The binder covered a largely helical surface, edged by a loop, on the DUF2384 domain-containing protein of Sphingomonas sp. ID1715. All effects on binding reported here, like the structures behind them, were computed rather than measured.

Target sequence: MPSQETPPGGQIDELAEPALRTFFRIAEAWSLNDPEQMRVLGISSLALLRAWRGEGLSSFDEEALERISLVIGIFKAINTLLPDAARANAWMRSPNKAPLLQGETAVAFIVDGDLARLQALRAYLDAEVGHD

Starting minibinder, 92 residues: MSRARRLAREFFSLLVQVLKGNAALEERFREVARELAEAIRSGLSEEDRRRVKFLATIAAEFLRERGIDPESFFRRYGVEELLESFRRILSS

Backbone model:
Amino acid sequence: MPSQETPPGGQIDELAEPALRTFFRIAEAWSLNDPEQMRVLGISSLALLRAWRGEGLSSFDEEALERISLVIGIFKAINTLLPDAARANAWMRSPNKAPLLQGETAVAFIVDGDLARLQALRAYLDAEVGHD
Amino acid sequence: MSRARRLAREFFSLLVQVLKGNAALEERFREVARELAEAIRSGLSEEDRRRVKFLATIAAEFLRERGIDPESFFRRYGVEELLESFRRILSS
């Protein structure tokens, strides 16, 4: 029964452009360079990264979408905890003694490229938001 | 794909069309928004909740990119039920 609910390729393509635009704005706010963006997105091709900025969405998949979802969640959580946007962005680049980060910056922690690190930081920040 | 996730994706597609000025799709847009609000009220699996929350976030950012306040937009198109459902899910 493949009907309008599972069309080949179409639905993820509709989400990809707005999701990527949001990601690239966050990447700019956190001062991520191209290799860092690639590792966070889970891709190994600079050509693919450049294509996703402009003209094409080849190879964009549900994992990329999930990674972007986590990044957006982290961004919203830290901006809730720190109402000043400049302080929220600076927090991402400041060494952090929290047990999860152990002296790393949050940026360094997530640009490792491991999906589990994105998930862990998101969960950590969500718990911090819930304290208030 | 679950009903809630399909509705959320269809909602976003219709949002894009309505913003482009496709008045013929406004009634369908309101229908889908109502159904999505009902699906959220009925309860979502954790995976569906996370996906709907993501789509709600993207929709809000899409509107803001265009200088449109999401609350004003939802009120103008009469989809306030969904606005309230989105507020709850985005705060969780």
């Amino acid at each position: 029964m493949p009907s309008q609910e599972t069309p080949p390729g179409g639905q993820i393509d509709e989400l990809a452009e707005p999701a990527l635009r949001t990601f690239f704005r966050i990447a700019e706010a956190w001062s991520l360079n191209d290799p860092e963006q690639m590792r966070v997105l889970g891709i190994s091709s600079l050509a693919l990264l450049r294509a996703w900025r402009g003209e094409g969405l080849s190879s964009f998949d549900e994992e990329a979408l999930e990674r972007i979802s986590l990044v957006i969640g982290i961004f919203k959580a830290i901006n809730t905890l720190l109402p000043d946007a400049a302080r929220a962005n600076a927090w991402m680049r400041s060494p952090n003694k929290a047990p999860l980060l152990q002296g790393e910056t949050a940026v360094a922690f997530i640009v490792d490229g491991d999906l589990a690190r994105l998930q862990a930081l998101r969960a950590y920040l969500d718990a911090e938001v819930g304290h208030d | 794909m679950s009903r809630a996730r399909r509705l959320a994706r269809e909602f976003f597609s219709l949002l894009v069309q309505v913003l482009k000025g496709n008045a013929a799709l406004e009634e369908r847009f309101r229908e889908v928004a109502r159904e999505l609000a009902e699906a959220i009220r009925s309860g979502l699996s954790e995976e569906d909740r996370r996906r709907v929350k993501f789509l709600a976030t993207i929709a809000a950012e899409f509107l803001r990119e265009r200088g449109i306040d999401p609350e004003s937009f939802f009120r103008r198109y009469g989809v306030e039920e969904l606005l309230e459902s989105f507020r709850r899910i985005l705060s969780s």

Each step added substitutions to the best design so far, termed the reference, and was compared with it. The first reference was the starting design, which could not be placed reliably on the target.

Following R6Q, F12L and E65S in step 1, predicted binding was reduced. The binder lost a charge and an aromatic ring in helix 1 and a charge in helix 3, and its position remained uncertain.

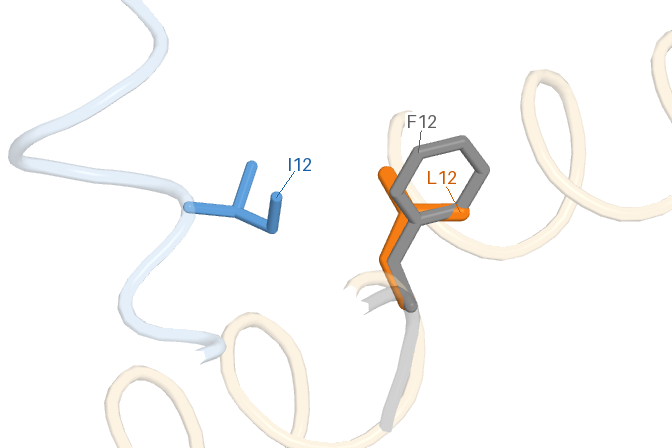
F12L near target I12, with the old binder overlaid on the new pose (old side chain gray, new orange, target residues blue). Each close-up shows one of several predicted models, with close polar atoms joined by dashes; the text goes by what most predictions agree on, which may be fewer bonds.

The net result of V16N, V52I and I58F in step 2 was poorer predicted binding. One helix 1 side chain became polar and two in helix 3 grew, but no dependable contacts explained the loss.

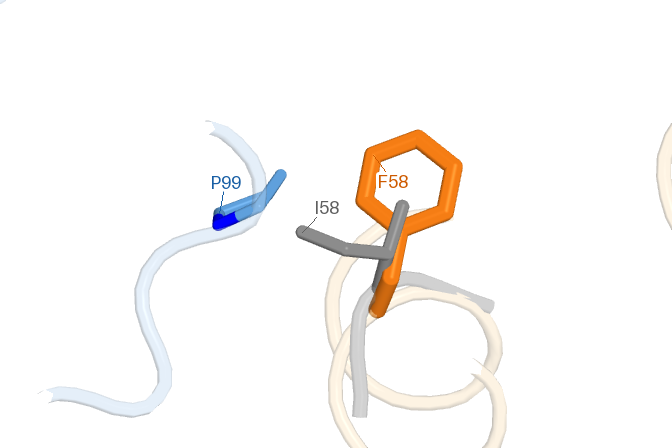
Overlay of I58F near target P99.

In step 3, R51H, I58H and F62E probably cost affinity, according to the prediction. Helix 3 gave up an arginine and two hydrophobic side chains without acquiring a defined site.

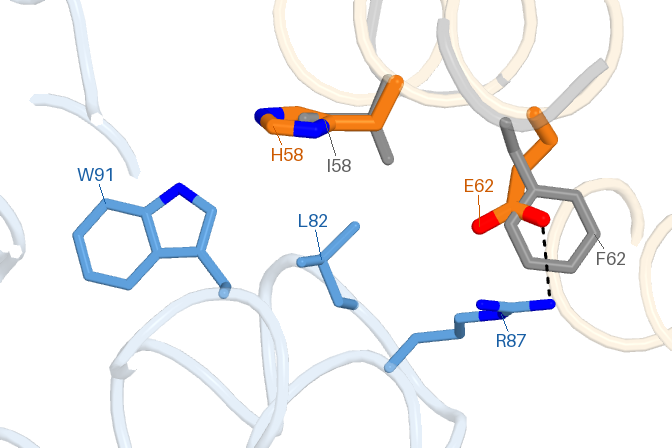
Overlay of I58H and F62E near target L82, R87 and W91.

Grafting R50N, L55R and R66S onto the reference in step 4 loosened its modelled grip. Helix 3 lost two arginines and gained one in place of a leucine, and placement stayed unresolved.

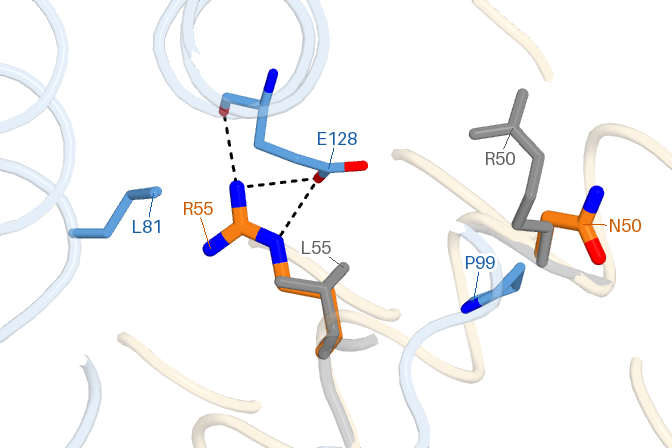
Overlay of L55R and R50N near target L81, P99 and E128.

When step 5 introduced F54Y and E65Q, computed binding was looser. These helix 3 substitutions added a hydroxyl and removed a charge, with no trustworthy interface to interpret.

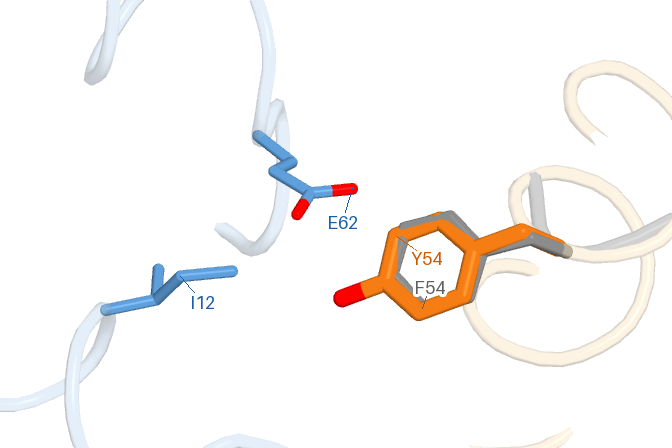
Overlay of F54Y near target I12 and E62.

Following R9V, R50E and F62Y in step 6, predicted binding fell. The binder became more negative and gained a ring hydroxyl, but its orientation was still unclear.

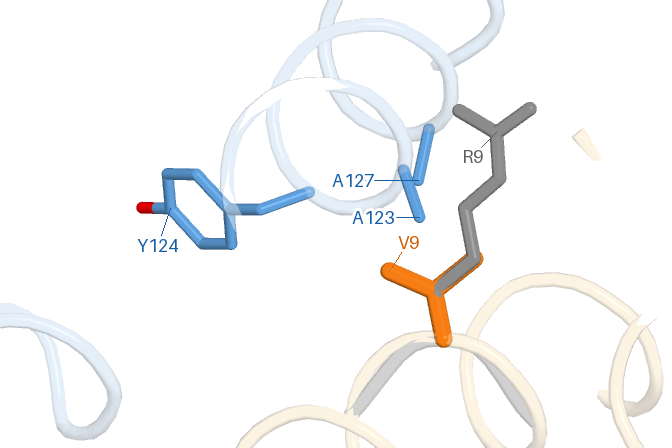
Overlay of R9V near target A123, Y124 and A127.

For I58A and R64E in step 7, the result was poorer computed binding. Trimming a hydrophobic side chain and reversing a charge in helix 3 produced no convincing complex.

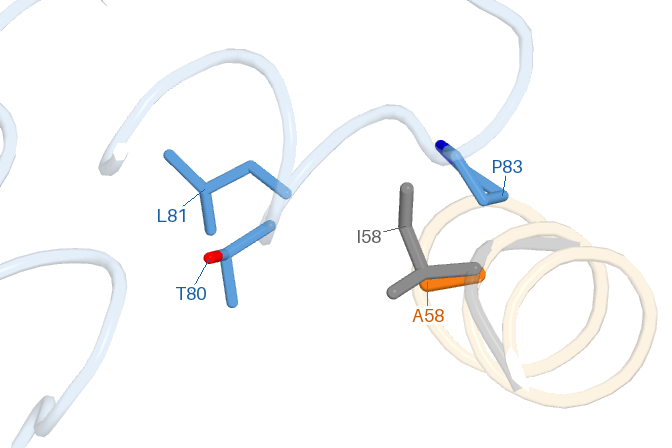
Overlay of I58A near target T80, L81 and P83.

In step 8, the prediction for R6K, R9K and F12W indicated a probable loss of affinity. Helix 1 kept its charges and gained a larger ring, yet its contacts remained undefined.

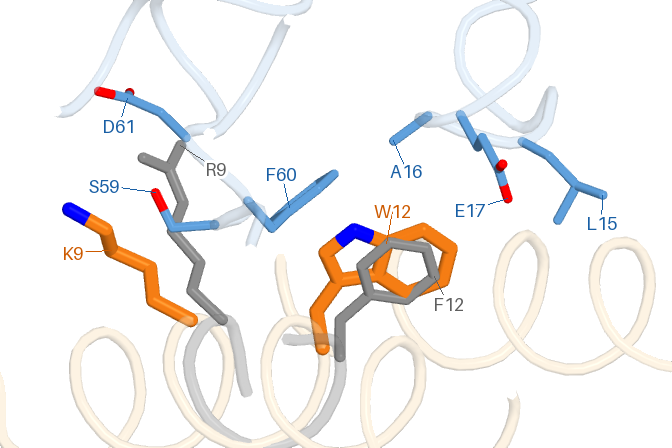
Overlay of F12W and R9K near target L15, E17, F60 and D61.

Adding R51A, L55S and E61D in step 9 weakened the modelled hold on the target. All three shortened helix 3 side chains without settling the pose, and the starting design remained the reference.

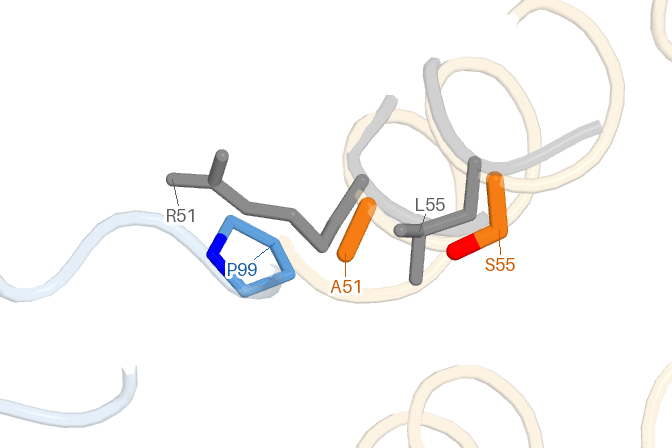
Overlay of R51A and L55S near target P99.

When step 10 introduced Q17R, F62Y and R66Q, predicted binding became far tighter. A defined pose emerged, with R17 in helix 1 lying against target E14 and Y62 in helix 3 against target P18. Q66 made no lasting contact.

Aromatic rings fit well against proline, and arginine complements an acidic loop, so both contacts may have helped. No substitution could be credited alone, however, and F62Y had also been part of the unfavorable set in step 6. All three were carried forward in the new reference.

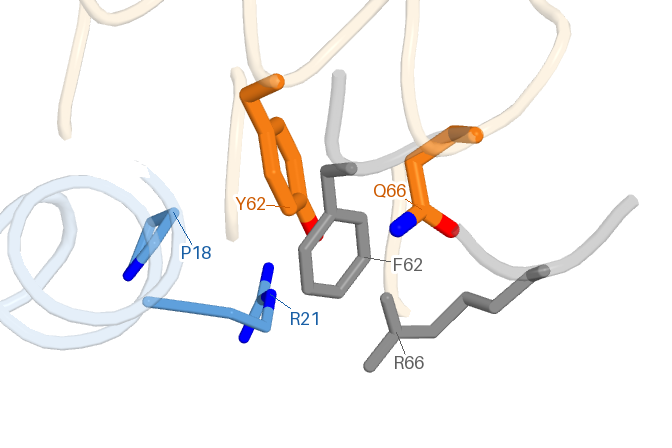
F62Y and R66Q with target P18 and R21.

Following R9N, F54K and E61Q in step 11, predicted binding was greatly reduced. In the reference, R9 formed a salt bridge with target E62, and F54 rested on target E66 and S69, with a hydrogen bond from its backbone to S69. Binder E61 touched target T22 and paired with R25.

The variant adopted a different pose, in which N9 had no stable partner, K54 paired with target E55 and Q61 met target A47. Removing two salt bridges and an aromatic surface together probably undermined the earlier arrangement. The variant was discarded.

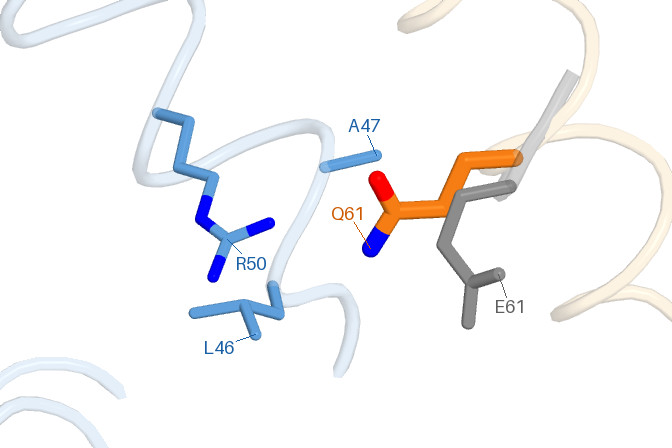
Overlay of E61Q near target L46, A47 and R50.

The net result of F12S and R51T in step 12 was improved predicted binding. S12 still contacted target L15, as F12 had, while T51 only grazed target E62, with which R51 had formed a salt bridge. Elsewhere, binder R9 reached target I12, and binder E61 met target I72 and took over from binder E65 in hydrogen bonding to target T22.

The contacts at the substituted positions did not explain the gain, although the adjustments elsewhere may have contributed. This variant became the reference.

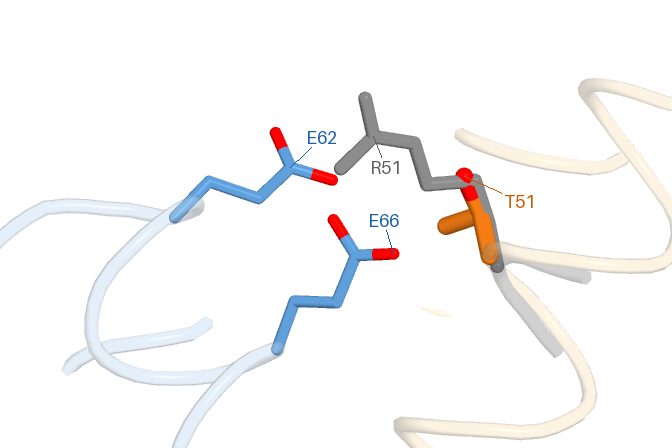
R51T with target E62 and E66.

In step 13, K53Y and F54Y probably lowered affinity, according to the prediction. Binder K53 had paired with target D126 while lying near the similarly charged R122. Y53 packed against and hydrogen bonded to R122, but forfeited the salt bridge. Y54 kept contact with target E66 and S69 and gained a hydrogen bond to E66, yet lost the packing on E62 and L65 and the backbone bond to S69.

Hydrogen bonds from binder T57 to target R122 and from binder E61 to target T22 also disappeared. The new polar contacts apparently did not repay these losses, and the reference was retained.

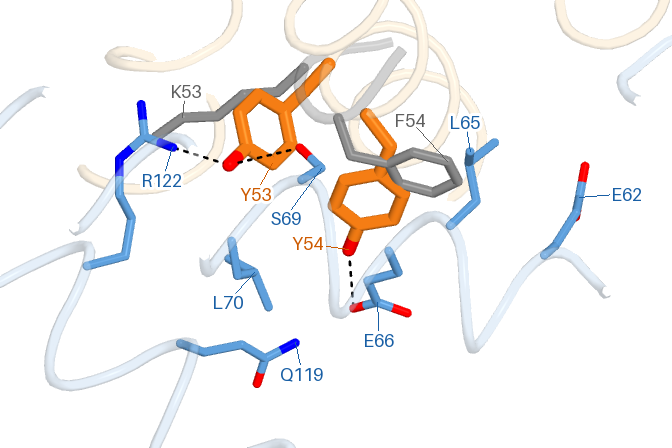
F54Y and K53Y with target E62, L65, E66, S69 and R122.

Grafting S13R, R50S and E65Y onto the reference in step 14 sharply loosened its modelled grip. S13 had sat against target Q11 and E14, R50 had brushed target E66 and Q119, and E65 had formed a salt bridge with target R21. The variant could no longer be placed reliably and was dropped. Crowding beside the target loop and loss of the salt bridge were both plausible causes.

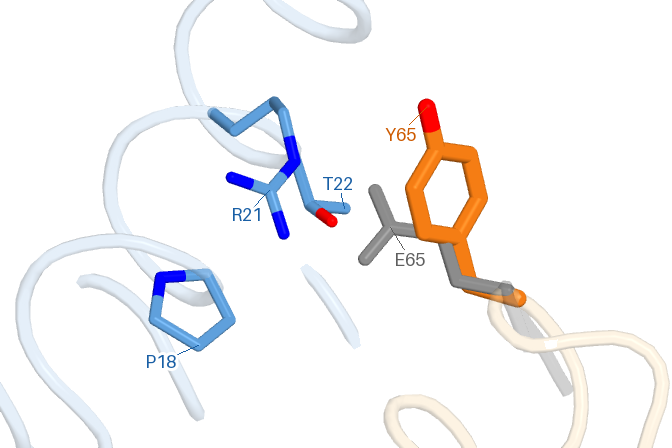
E65Y overlaid on the earlier pose, near target P18, R21 and T22.

When step 15 introduced Y62L and E65Y, computed binding was far looser. The substitutions removed the ring on target P18 and the carboxylate facing target R21, and the pose became uncertain. Both this step and the previous one included E65Y, suggesting that an acid suited this basic patch, although the substitution was never tested alone. The reference was unchanged.

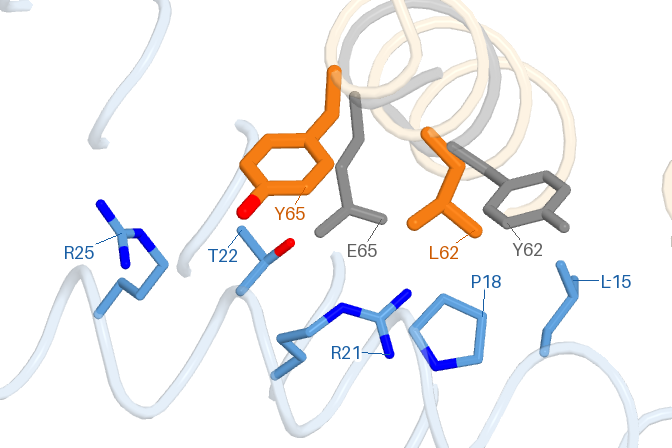
E65Y and Y62L overlaid on the earlier pose, near target P18, R21 and R25.

Following S12F, S13N and T51R in step 16, predicted binding was enhanced. F12 lay on target L15, as S12 had, and R51 recovered its salt bridge with target E62. Whereas S13 had rested against target Q11 and E14, N13 packed against E14 and hydrogen bonded to its backbone. Binder R9 left target I12 and E62 for a salt bridge with D13 and a hydrogen bond to the Q11 backbone. Binder E61 lost its hydrogen bond to target T22.

This variant became the reference. Because two substitutions reversed step 12, it differed from the step 10 design only by S13N, which isolated that substitution as the source of the net gain. The asparagine amide probably suited the loop, where backbone groups are often free to take hydrogen bonds.

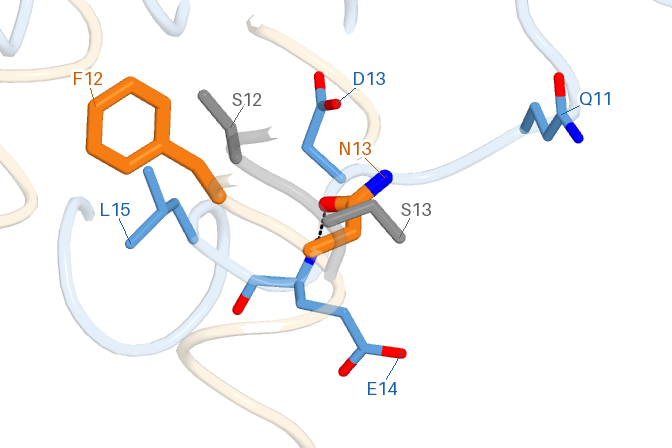
S13N and S12F with target Q11, D13, E14 and L15.

For R17A, T57Q and R64Q in step 17, the result was much poorer predicted binding. R17 had contacted target E14, T57 had packed against target I72 and hydrogen bonded to R122, and R64 had sat near the positive charge of target R25. None of the replacements held a consistent contact. The pose shifted, breaking the links of binder R9, V16 and R51 to target Q11, L15 and E62, respectively. Any relief of repulsion at position 64 was apparently outweighed, and the variant was not kept.

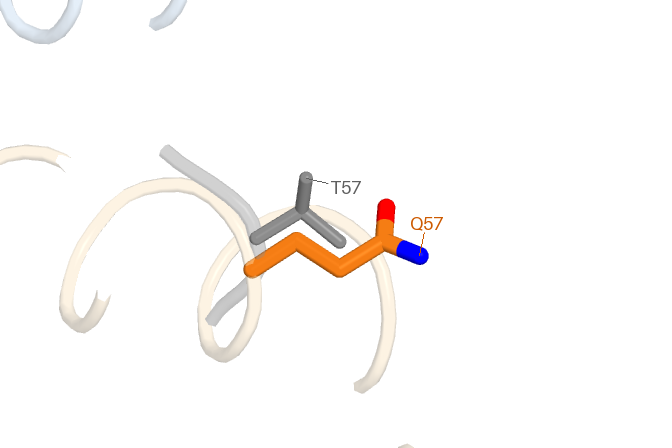
Overlay of T57Q, with no target residue close enough to be drawn.

The best design overall came from step 16 and differed from the start by S13N, Q17R, F62Y and R66Q. Its interface was modelled with confidence, and its predicted binding was far better than that of the starting design.

Final sequence: MSRARRLAREFFNLLVRVLKGNAALEERFREVARELAEAIRSGLSEEDRRRVKFLATIAAEYLREQGIDPESFFRRYGVEELLESFRRILSS

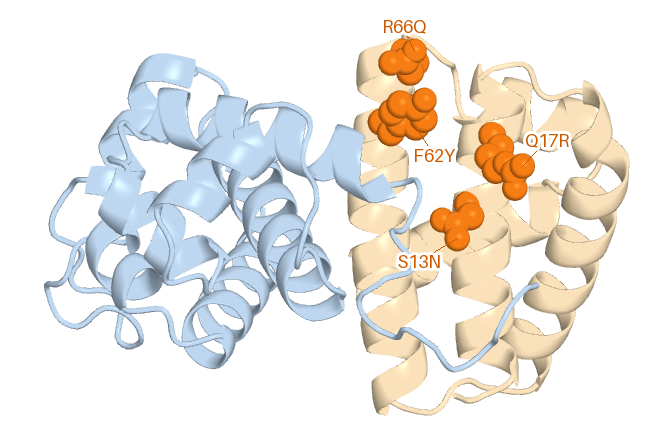
The final complex, with the target pale blue, the binder pale orange and side chains that differ from the start as orange spheres.

The predictions favored a hydrophobic center bordered by matched polar groups, supplied by binder helices 1 and 3. Nonpolar F12, V16, I58 and A59 gathered around target L15, although position 12 also tolerated serine. Phenylalanine at 54 spanned target E62, L65, E66 and S69, tyrosine at 62 covered target P18, and a compact threonine at 57 met target I72 and R122. Along the target loop from Q11 to E14, the preferred design placed an amide at 13 and arginines at 9 and 17. Basic side chains at 20, 51 and 53 paired with target E17, E62 and D126, respectively. Glutamate at 61 rested on target T22, and glutamate at 65 paired with target R21 and R25.

The predictions disfavored sets that put lysine or tyrosine at 54, removed the acid at 65, or replaced R9 and E61 or R17 and T57 together. Those substitutions were tested only in combination, so their individual costs remained uncertain.